# Substitutions in a minibinder against NrdH-redoxin

The target is NrdH-redoxin from Bacillaceae.

Target sequence: MKIELFTQDGCPPCEFLKNYLKEMNASYIEYNVSKDETAKKRMMFELDSFSTPTLIIDDEIIRGVQMEQIDAALQKR

Starting binder sequence: PSERELERRNIELVYRLTDDPEIRRRMIEAVRKMSRLRLARAAQKMLRQALESGGMNPETFLSMLEFYVERNQ

The two are predicted to dock like this:
């Protein structure tokens, strides 16, 4: 399972998701769009997302703190 | 809604997103460049996502908006 999390500087919901993923023992790759221009462009134009957090679990794009959707995707592990 | 009405609504969303006068001015300038119906709907989607996220960093969002305008010229 591949998990990617798009974040930004000063993003409390992003910090919540990072802590949640750690608690679930789910490894993830973080992309900070405040510091990573390529990640910002990918989030905007490949994922059609214009806010953080944005989460990709395998091929499923989850925009915002959508815990039911996140949990369902994680259960496929 | 007409293109003019969508632009007006998008400008209202900018006011809700940030109180910083310079960032606000630049966001409004970008919104006015996105007045065609397809672009006005895109701007609305971007602004609503930023507001629903619990407060997107205004400078980061402005750079996204300006880049979107640049790509669609």
């Amino acid at each position: 399972m591949k998990i990617e999390l798009f974040t930004q500087d000063g993003c409390p919901p992003c910090e919540f998701l990072k802590n949640y993923l750690k608690e679930m023992n789910a490894s993830y790759i973080e992309y900070n769009v405040s510091k990573d221009e390529t990640a910002k462009k990918r989030m905007m134009f490949e994922l059609d997302s214009f806010s953080t957090p944005t989460l990709i679990i395998d091929d499923e794009i989850i925009r915002g703190v959508q815990m039911e959707q996140i949990d369902a995707a994680l259960q496929k592990r | 809604p007409s293109e003019r009405e969508l632009e007006r609504r998008n400008i209202e969303l900018v006011y809700r997103l940030t109180d910083d006068p310079e960032i606000r001015r630049r966001m409004i300038e970008a919104v006015r460049k996105m007045s065609r119906l397809r672009l006005a709907r895109a701007a609305q989607k971007m602004l609503r996502q930023a507001l629903e996220s619990g407060g997107m960093n205004p400078e980061t969002f402005l750079s996204m908006l300006e880049f979107y305008v640049e790509r669609n010229q």

All structures and changes in binding described here are computed predictions, not measurements.

Design 1. Introduced into the starting binder, Q49S and R71L are a predicted setback for binding. Binder Gln49, in helix 3, originally hydrogen-bonds to the backbone of target Phe50, while Arg71, in helix 4, rests against target Phe45. The variant cannot be placed reliably on the target, so its contacts are unknown. Serine may be too short to reach that backbone, but either substitution could be responsible. The starting binder remains the working design.

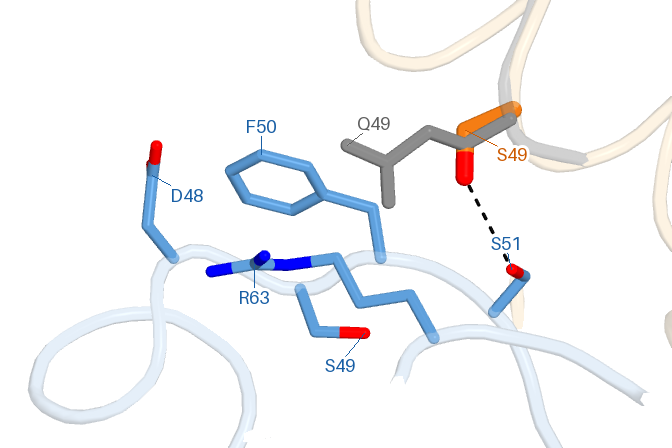
Q49S near target Asp48, Phe50 and Ser51, with the old side chain gray, the new one orange and target residues blue. Dashes in these pictures mark polar contacts in a single prediction; some don't hold up in repeat predictions, and the text doesn't count them.

Design 2. Computationally, the binder carrying S53G binds more favorably than the working design. Ser53, in a binder loop, only grazes target Pro13, Ser51 and Thr52. Glycine keeps just the faint contact with Pro13, and binder Gln49 now packs against target Phe50. Because glycine allows backbone angles that serine disfavors, it may let the loop and adjoining helix settle more comfortably. S53G is carried forward.

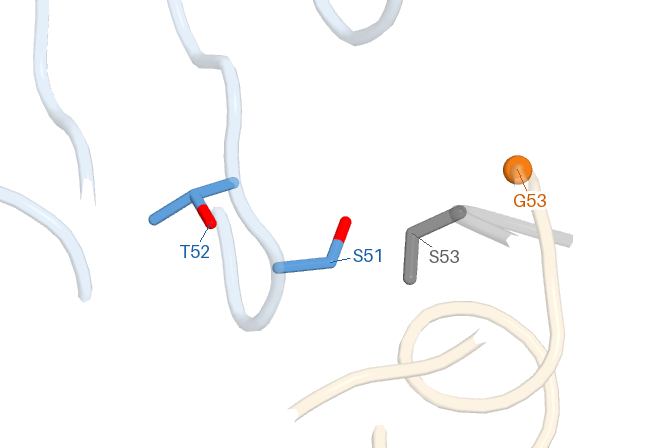
S53G beside target Ser51 and Thr52.

Design 3. What Y68M produces in the model is essentially unaltered binding. Tyr68, in binder helix 4, lies on a hydrophobic patch made by target Met44, Phe45 and Phe50. Methionine retains the contacts with Met44 and Phe45 but lets go of Phe50. A long, flexible nonpolar chain can apparently stand in for the ring. The working design keeps Tyr68.

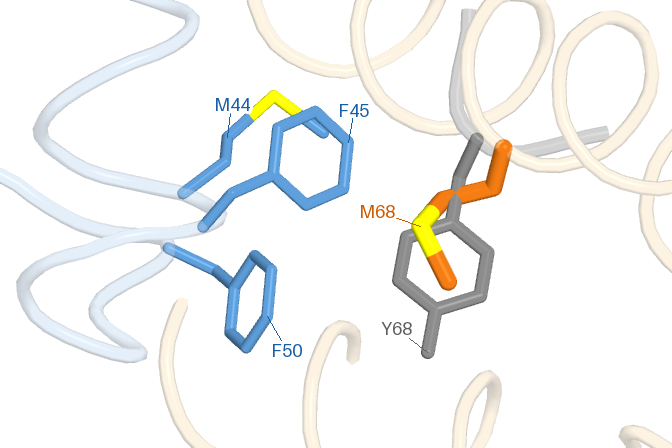
Y68M with target Met44, Phe45 and Phe50.

Design 4. In the presence of S63Q and Y68F, predicted binding appears greatly diminished. In binder helix 4, Ser63 hydrogen-bonds to target Lys40 and Tyr68 covers the hydrophobic patch. One substitution lengthens a polar side chain and the other removes a hydroxyl from a ring. No trustworthy complex emerges, and this pair alone cannot show which matters. Neither is kept.

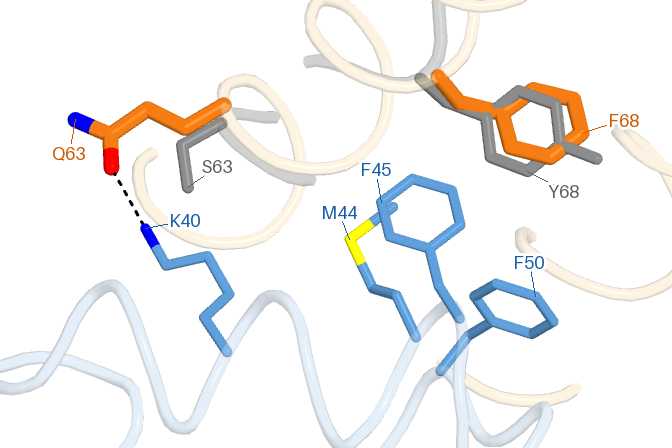
S63Q and Y68F with target Lys40, Met44, Phe45 and Phe50.

Design 5. Made together, M64F and R71A are a computed setback for binding. Met64, in binder helix 4, sits among target Lys40, Met44 and Phe50. Phenylalanine reaches these and also target Val33 and Met43, while binder Ala71 still touches target Phe45. Binder Gln49 exchanges its packing on target Phe50 for a hydrogen bond to the backbone of target Asp48, and binder Thr60 gains one to target Gln8. The rigid ring may be shifting its neighbors, though its effect is not isolated here. Both substitutions are dropped.

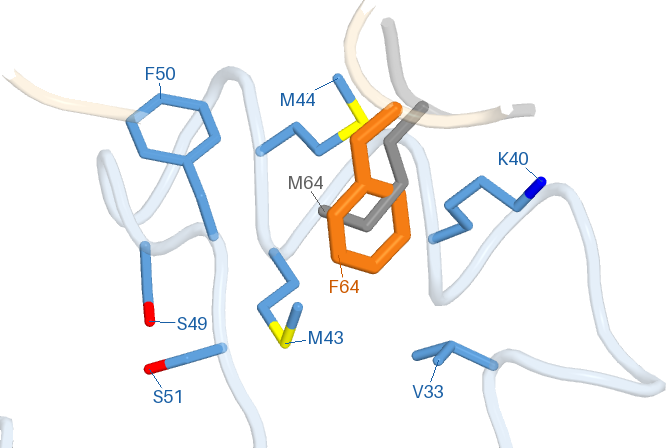
M64F among target Val33, Lys40, Met43, Met44 and Phe50.

Design 6. In the calculation, the binder carrying N57R binds less favorably than the working design. Binder loop residue Asn57 makes a backbone hydrogen bond with target Gln8, which arginine preserves while also lying against that residue. Binder Thr60 gains a hydrogen bond to Gln8 and binder Met64 reaches target Met43, but binder Gln49 no longer packs against target Phe50. That loss may outweigh the gains, although the contacts give no clear explanation. Asn57 stays.

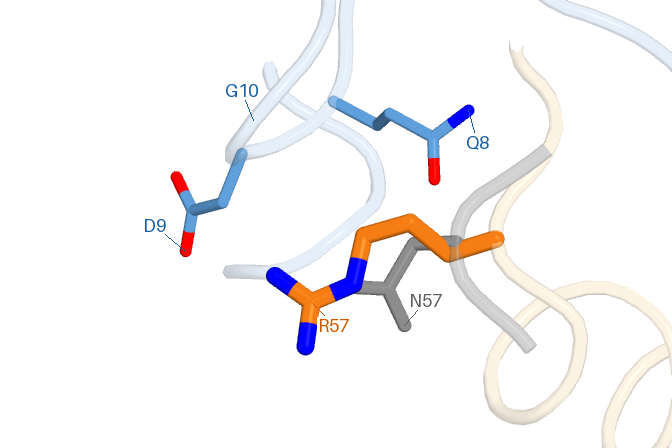
N57R beside target Gln8, Asp9 and Gly10.

Design 7. What N57K and R71M produce is much weaker predicted binding. They alter the binder loop where it bonds to target Gln8, and helix 4 where it meets target Phe45. The variant's position on the target is too uncertain to read new contacts. As in design 6, a long cationic side chain occupies position 57, which hints that it is unwelcome there, but R71M may contribute. The working design is unchanged.

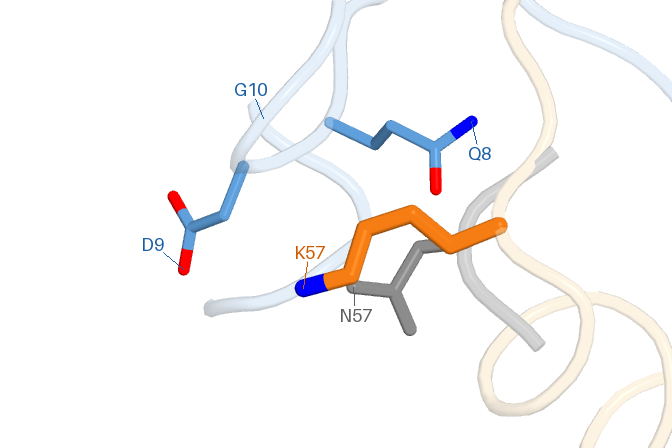
N57K beside target Gln8, Asp9 and Gly10.

Design 8. With T60R present, modelled binding appears sharply diminished. Thr60, in binder helix 4, hydrogen-bonds to target Ser34, and the arginine variant finds no convincing bound arrangement. A bond between such short residues implies a close approach, probably leaving little room for a long, charged side chain. Thr60 is retained.

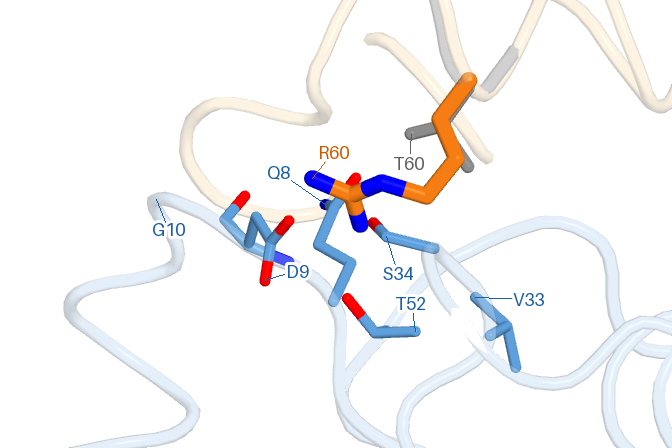
T60R laid onto the earlier design's pose, near target Gln8, Val33, Ser34 and Thr52.

Design 9. Introduced into this binder, R71E is a predicted improvement for binding. Arginine and glutamate both rest against target Phe45, so the contacts alone do not explain the gain. Charge is a plausible cause: binder helix 4 faces target Lys40 and Lys41, and removing a positive side chain may ease repulsion. R71E joins S53G in the working design.

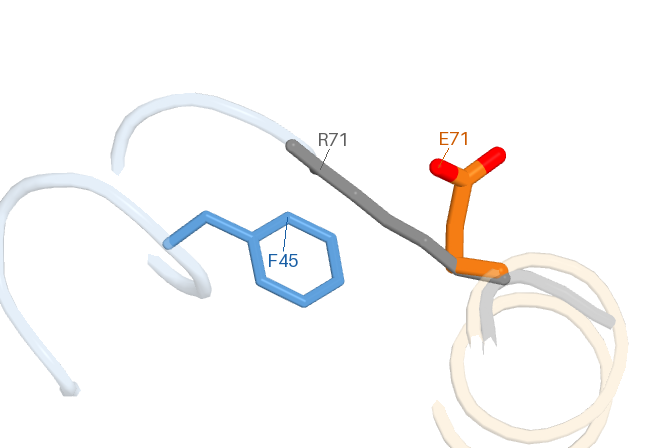
R71E beside target Phe45.

Design 10. Computationally, the binder carrying Y68V binds far less favorably than the working design. Binder Tyr68 spans target Met44, Phe45 and Phe50, whereas the valine variant yields no dependable structure of the complex. Since methionine is tolerated here, the likely problem is reach or shape. Valine is nonpolar, but it is short and branches next to the backbone. Tyr68 stays.

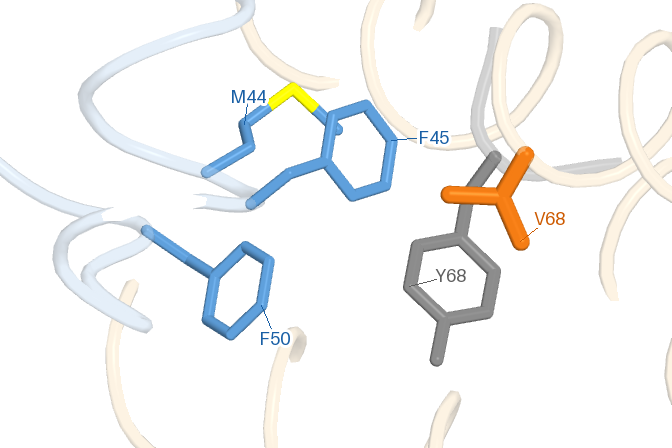
Y68V with target Met44, Phe45 and Phe50.

Design 11. The expected result of M46I with E71I is weaker binding. In binder helix 3, Ile46 touches target Phe50 as methionine does, and in helix 4, Ile71 keeps the contact with target Phe45. Binder Gln49 gains a backbone hydrogen bond with target Ser51, while binder Phe67 loses target Met44. The branched side chains may seat the helices differently, but the cost cannot be assigned to either one. Neither is adopted.

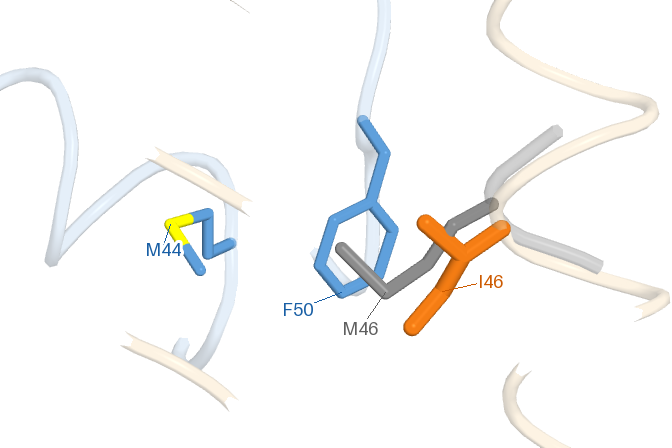
M46I with target Met44 and Phe50.

Design 12. In the presence of G54E and M64I, computed binding appears greatly reduced. Binder Gly54 is a loop residue without a persistent target contact, while binder Met64 nestles among target Lys40, Met44 and Phe50. The model cannot settle on a placement for the variant. Glutamate could restrict the loop, or isoleucine could fit poorly where an unbranched chain lies. Both are discarded.

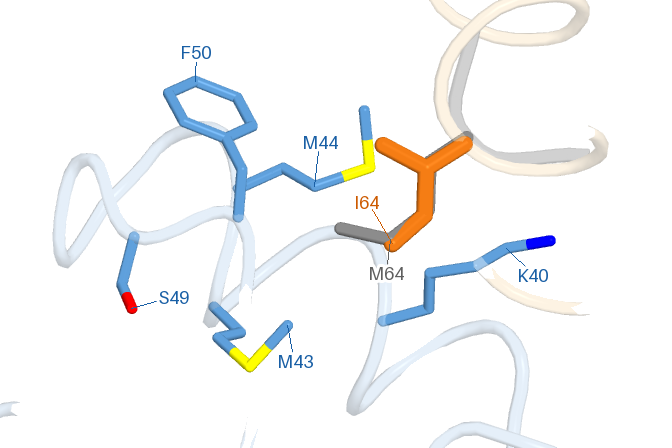
M64I among target Lys40, Met43, Met44 and Phe50.

Design 13. Introduced together, S35A and F67I are a large predicted improvement for binding. Position 35, in binder helix 2, has no lasting contact with the target before or after. In helix 4, Ile67 meets target Lys41, Met44 and Phe45 just as phenylalanine does, and binder Thr60 gains packing against target Val33. The smaller isoleucine may let the helix sit closer, and alanine may stabilize helix 2, but their shares are not separated. Both enter the working design.

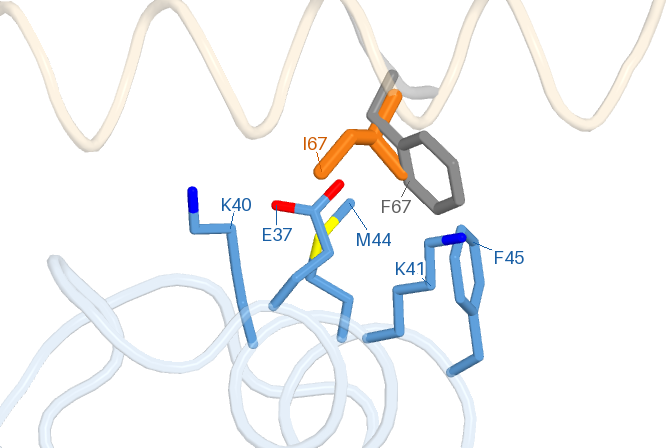
F67I among target Glu37, Lys41, Met44 and Phe45.

Design 14. In the model, the binder carrying M64F alone binds less favorably than the working design. Binder Met64 now contacts target Lys40, Met43, Met44 and Phe50, and phenylalanine adds target Val33. Elsewhere, binder Lys45, Met56 and Thr60 lose their packing against target Phe50, Thr52 and Val33, respectively. The ring seems to gain its contact at the expense of the wider fit, consistent with design 5. Met64 is kept.

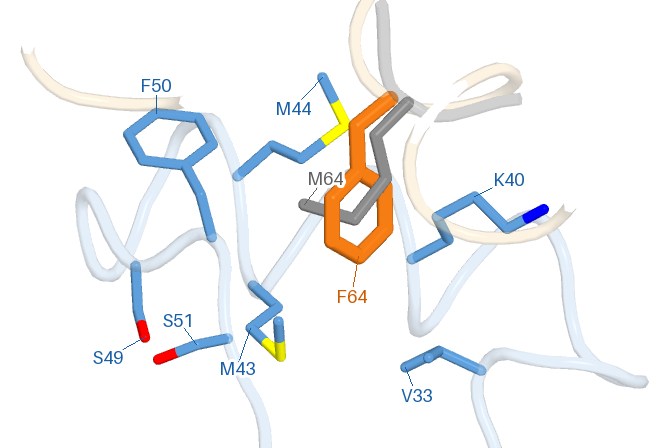
M64F with target Val33, Lys40, Met43, Met44 and Phe50.

Design 15. What S63W produces is much weaker modelled binding. The hydrogen bond from binder Ser63 to target Lys40 gives way to a glancing contact, and binder Thr60 comes away from target Val33. The bulky indole probably deprives the lysine of a polar partner while finding little nonpolar surface in return. Ser63 remains.

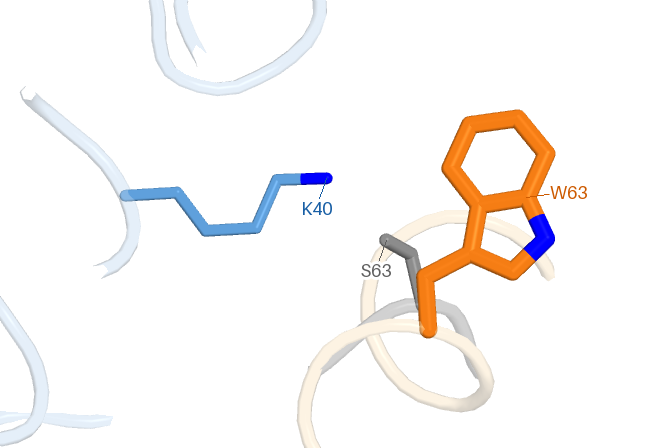
S63W beside target Lys40.

Design 16. With I67K present, predicted binding appears severely diminished. Like isoleucine, the binder's new lysine lies against target Lys41 and Phe45, and it adds a salt bridge to target Glu37. However, it loses target Met44 and brings its positive charge close to that of Lys41. Binder Met56 and Thr60 also lose their packing against target Thr52 and Val33. The salt bridge apparently cannot repay the repulsion and lost nonpolar contact. Ile67 is retained.

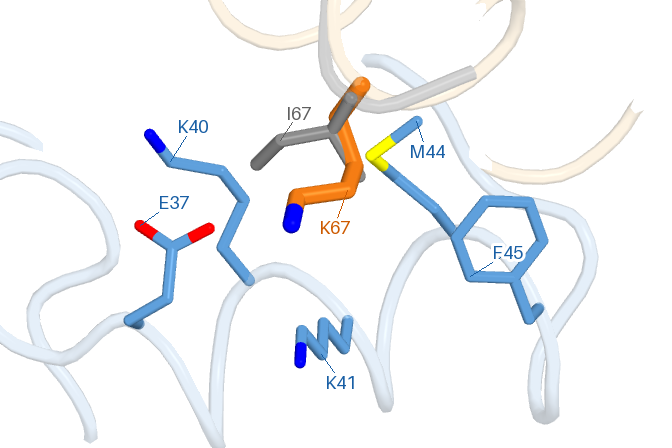
I67K among target Glu37, Lys41, Met44 and Phe45.

Design 17. Introduced alone, Y68F is predicted to be a neutral change for binding. Either ring at this binder position covers target Met44, Phe45 and Phe50, so the hydroxyl seems dispensable. This casts suspicion on S63Q in design 4, although the surrounding sequence has since changed. The working design keeps Tyr68.

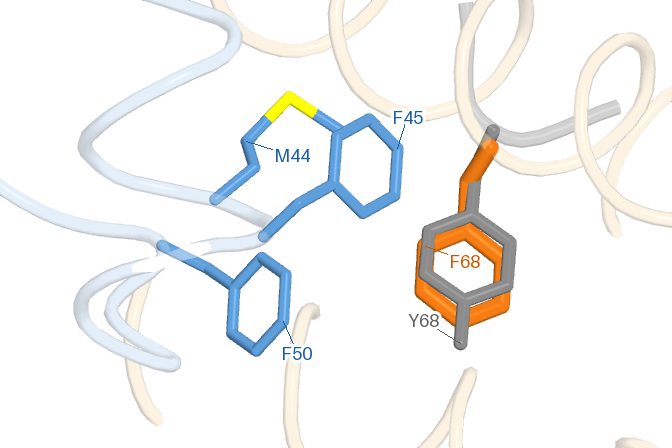
Y68F with target Met44, Phe45 and Phe50.

Design 18. Computationally, the binder carrying E71Y binds comparably to the working design. Binder Glu71 by now forms a salt bridge with target Lys41 as well as touching target Phe45, and tyrosine keeps only the latter contact. The ring may compensate for the lost bridge, or the gain in design 9 may owe more to removing arginine than to adding an acid. Glu71 stays.

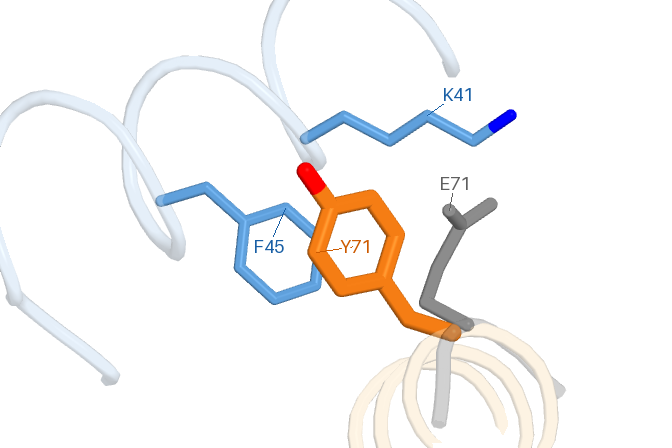
E71Y with target Lys41 and Phe45.

Design 19. What S63E produces is virtually unchanged predicted binding. The hydrogen bond between binder Ser63 and target Lys40 becomes a salt bridge, and binder Gly55 gains a backbone hydrogen bond with target Gln8. The cost of stripping water from the charges may cancel their attraction. Glutamate is about the size of glutamine, so length alone would not explain design 4. S63E is not carried forward.

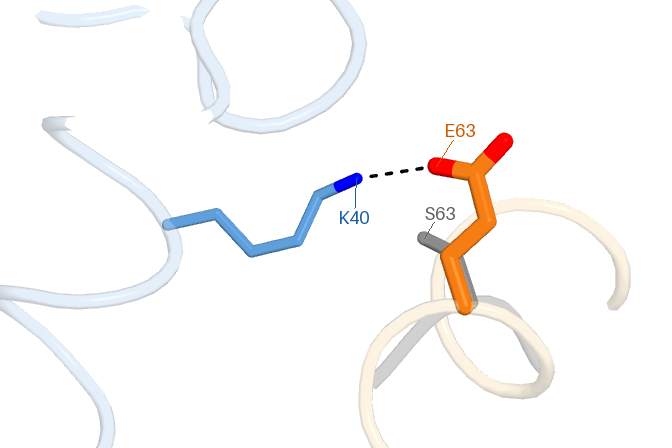
S63E beside target Lys40.

The best design overall is design 13, which carries S35A, S53G, F67I and R71E. It is predicted to bind far better than the starting binder, and its interface is modelled with confidence.

Final binder sequence: PSERELERRNIELVYRLTDDPEIRRRMIEAVRKMARLRLARAAQKMLRQALEGGGMNPETFLSMLEIYVEENQ

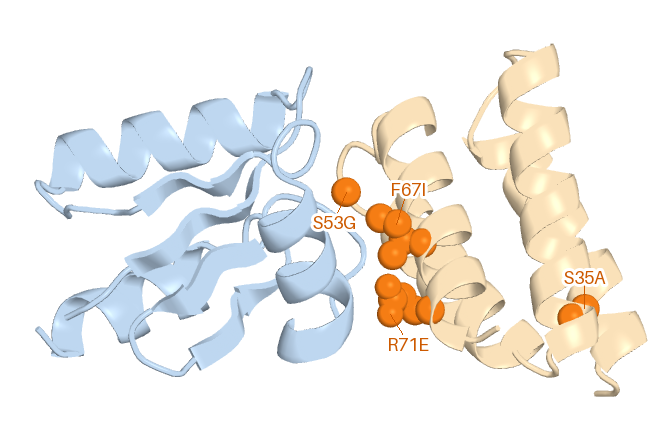
The final complex, with the target pale blue, the binder pale orange and the side chains that differ from the start as orange spheres.

The predictions favor a binder that covers target Met44, Phe45 and Phe50 with well-fitted nonpolar side chains. On binder helix 4, this means flexible methionine at 64, isoleucine at 67 (favored together with Ala35), and a residue with reach at 68, where tyrosine, phenylalanine and methionine all serve. From binder helix 3, Lys45, Met46 and Gln49 gather around target Phe50, with Gln49 bonding to its backbone and Lys45 pairing with target Asp48, though none of these is tested alone.

Around that core, the predictions favor glycine at binder position 53, in a loop whose Met56 and Asn57 meet target Gln8. They also favor threonine at 60 beside target Val33 and Ser34, serine or glutamate at 63 as a partner for target Lys40, and glutamate or tyrosine over arginine at 71.

They disfavor positive charges at binder positions 57, 60, 67 and 71, tryptophan at 63, phenylalanine at 64 and valine at 68. Several of these add a local contact while others slip away, so a side chain is best judged by how it leaves the whole interface seated.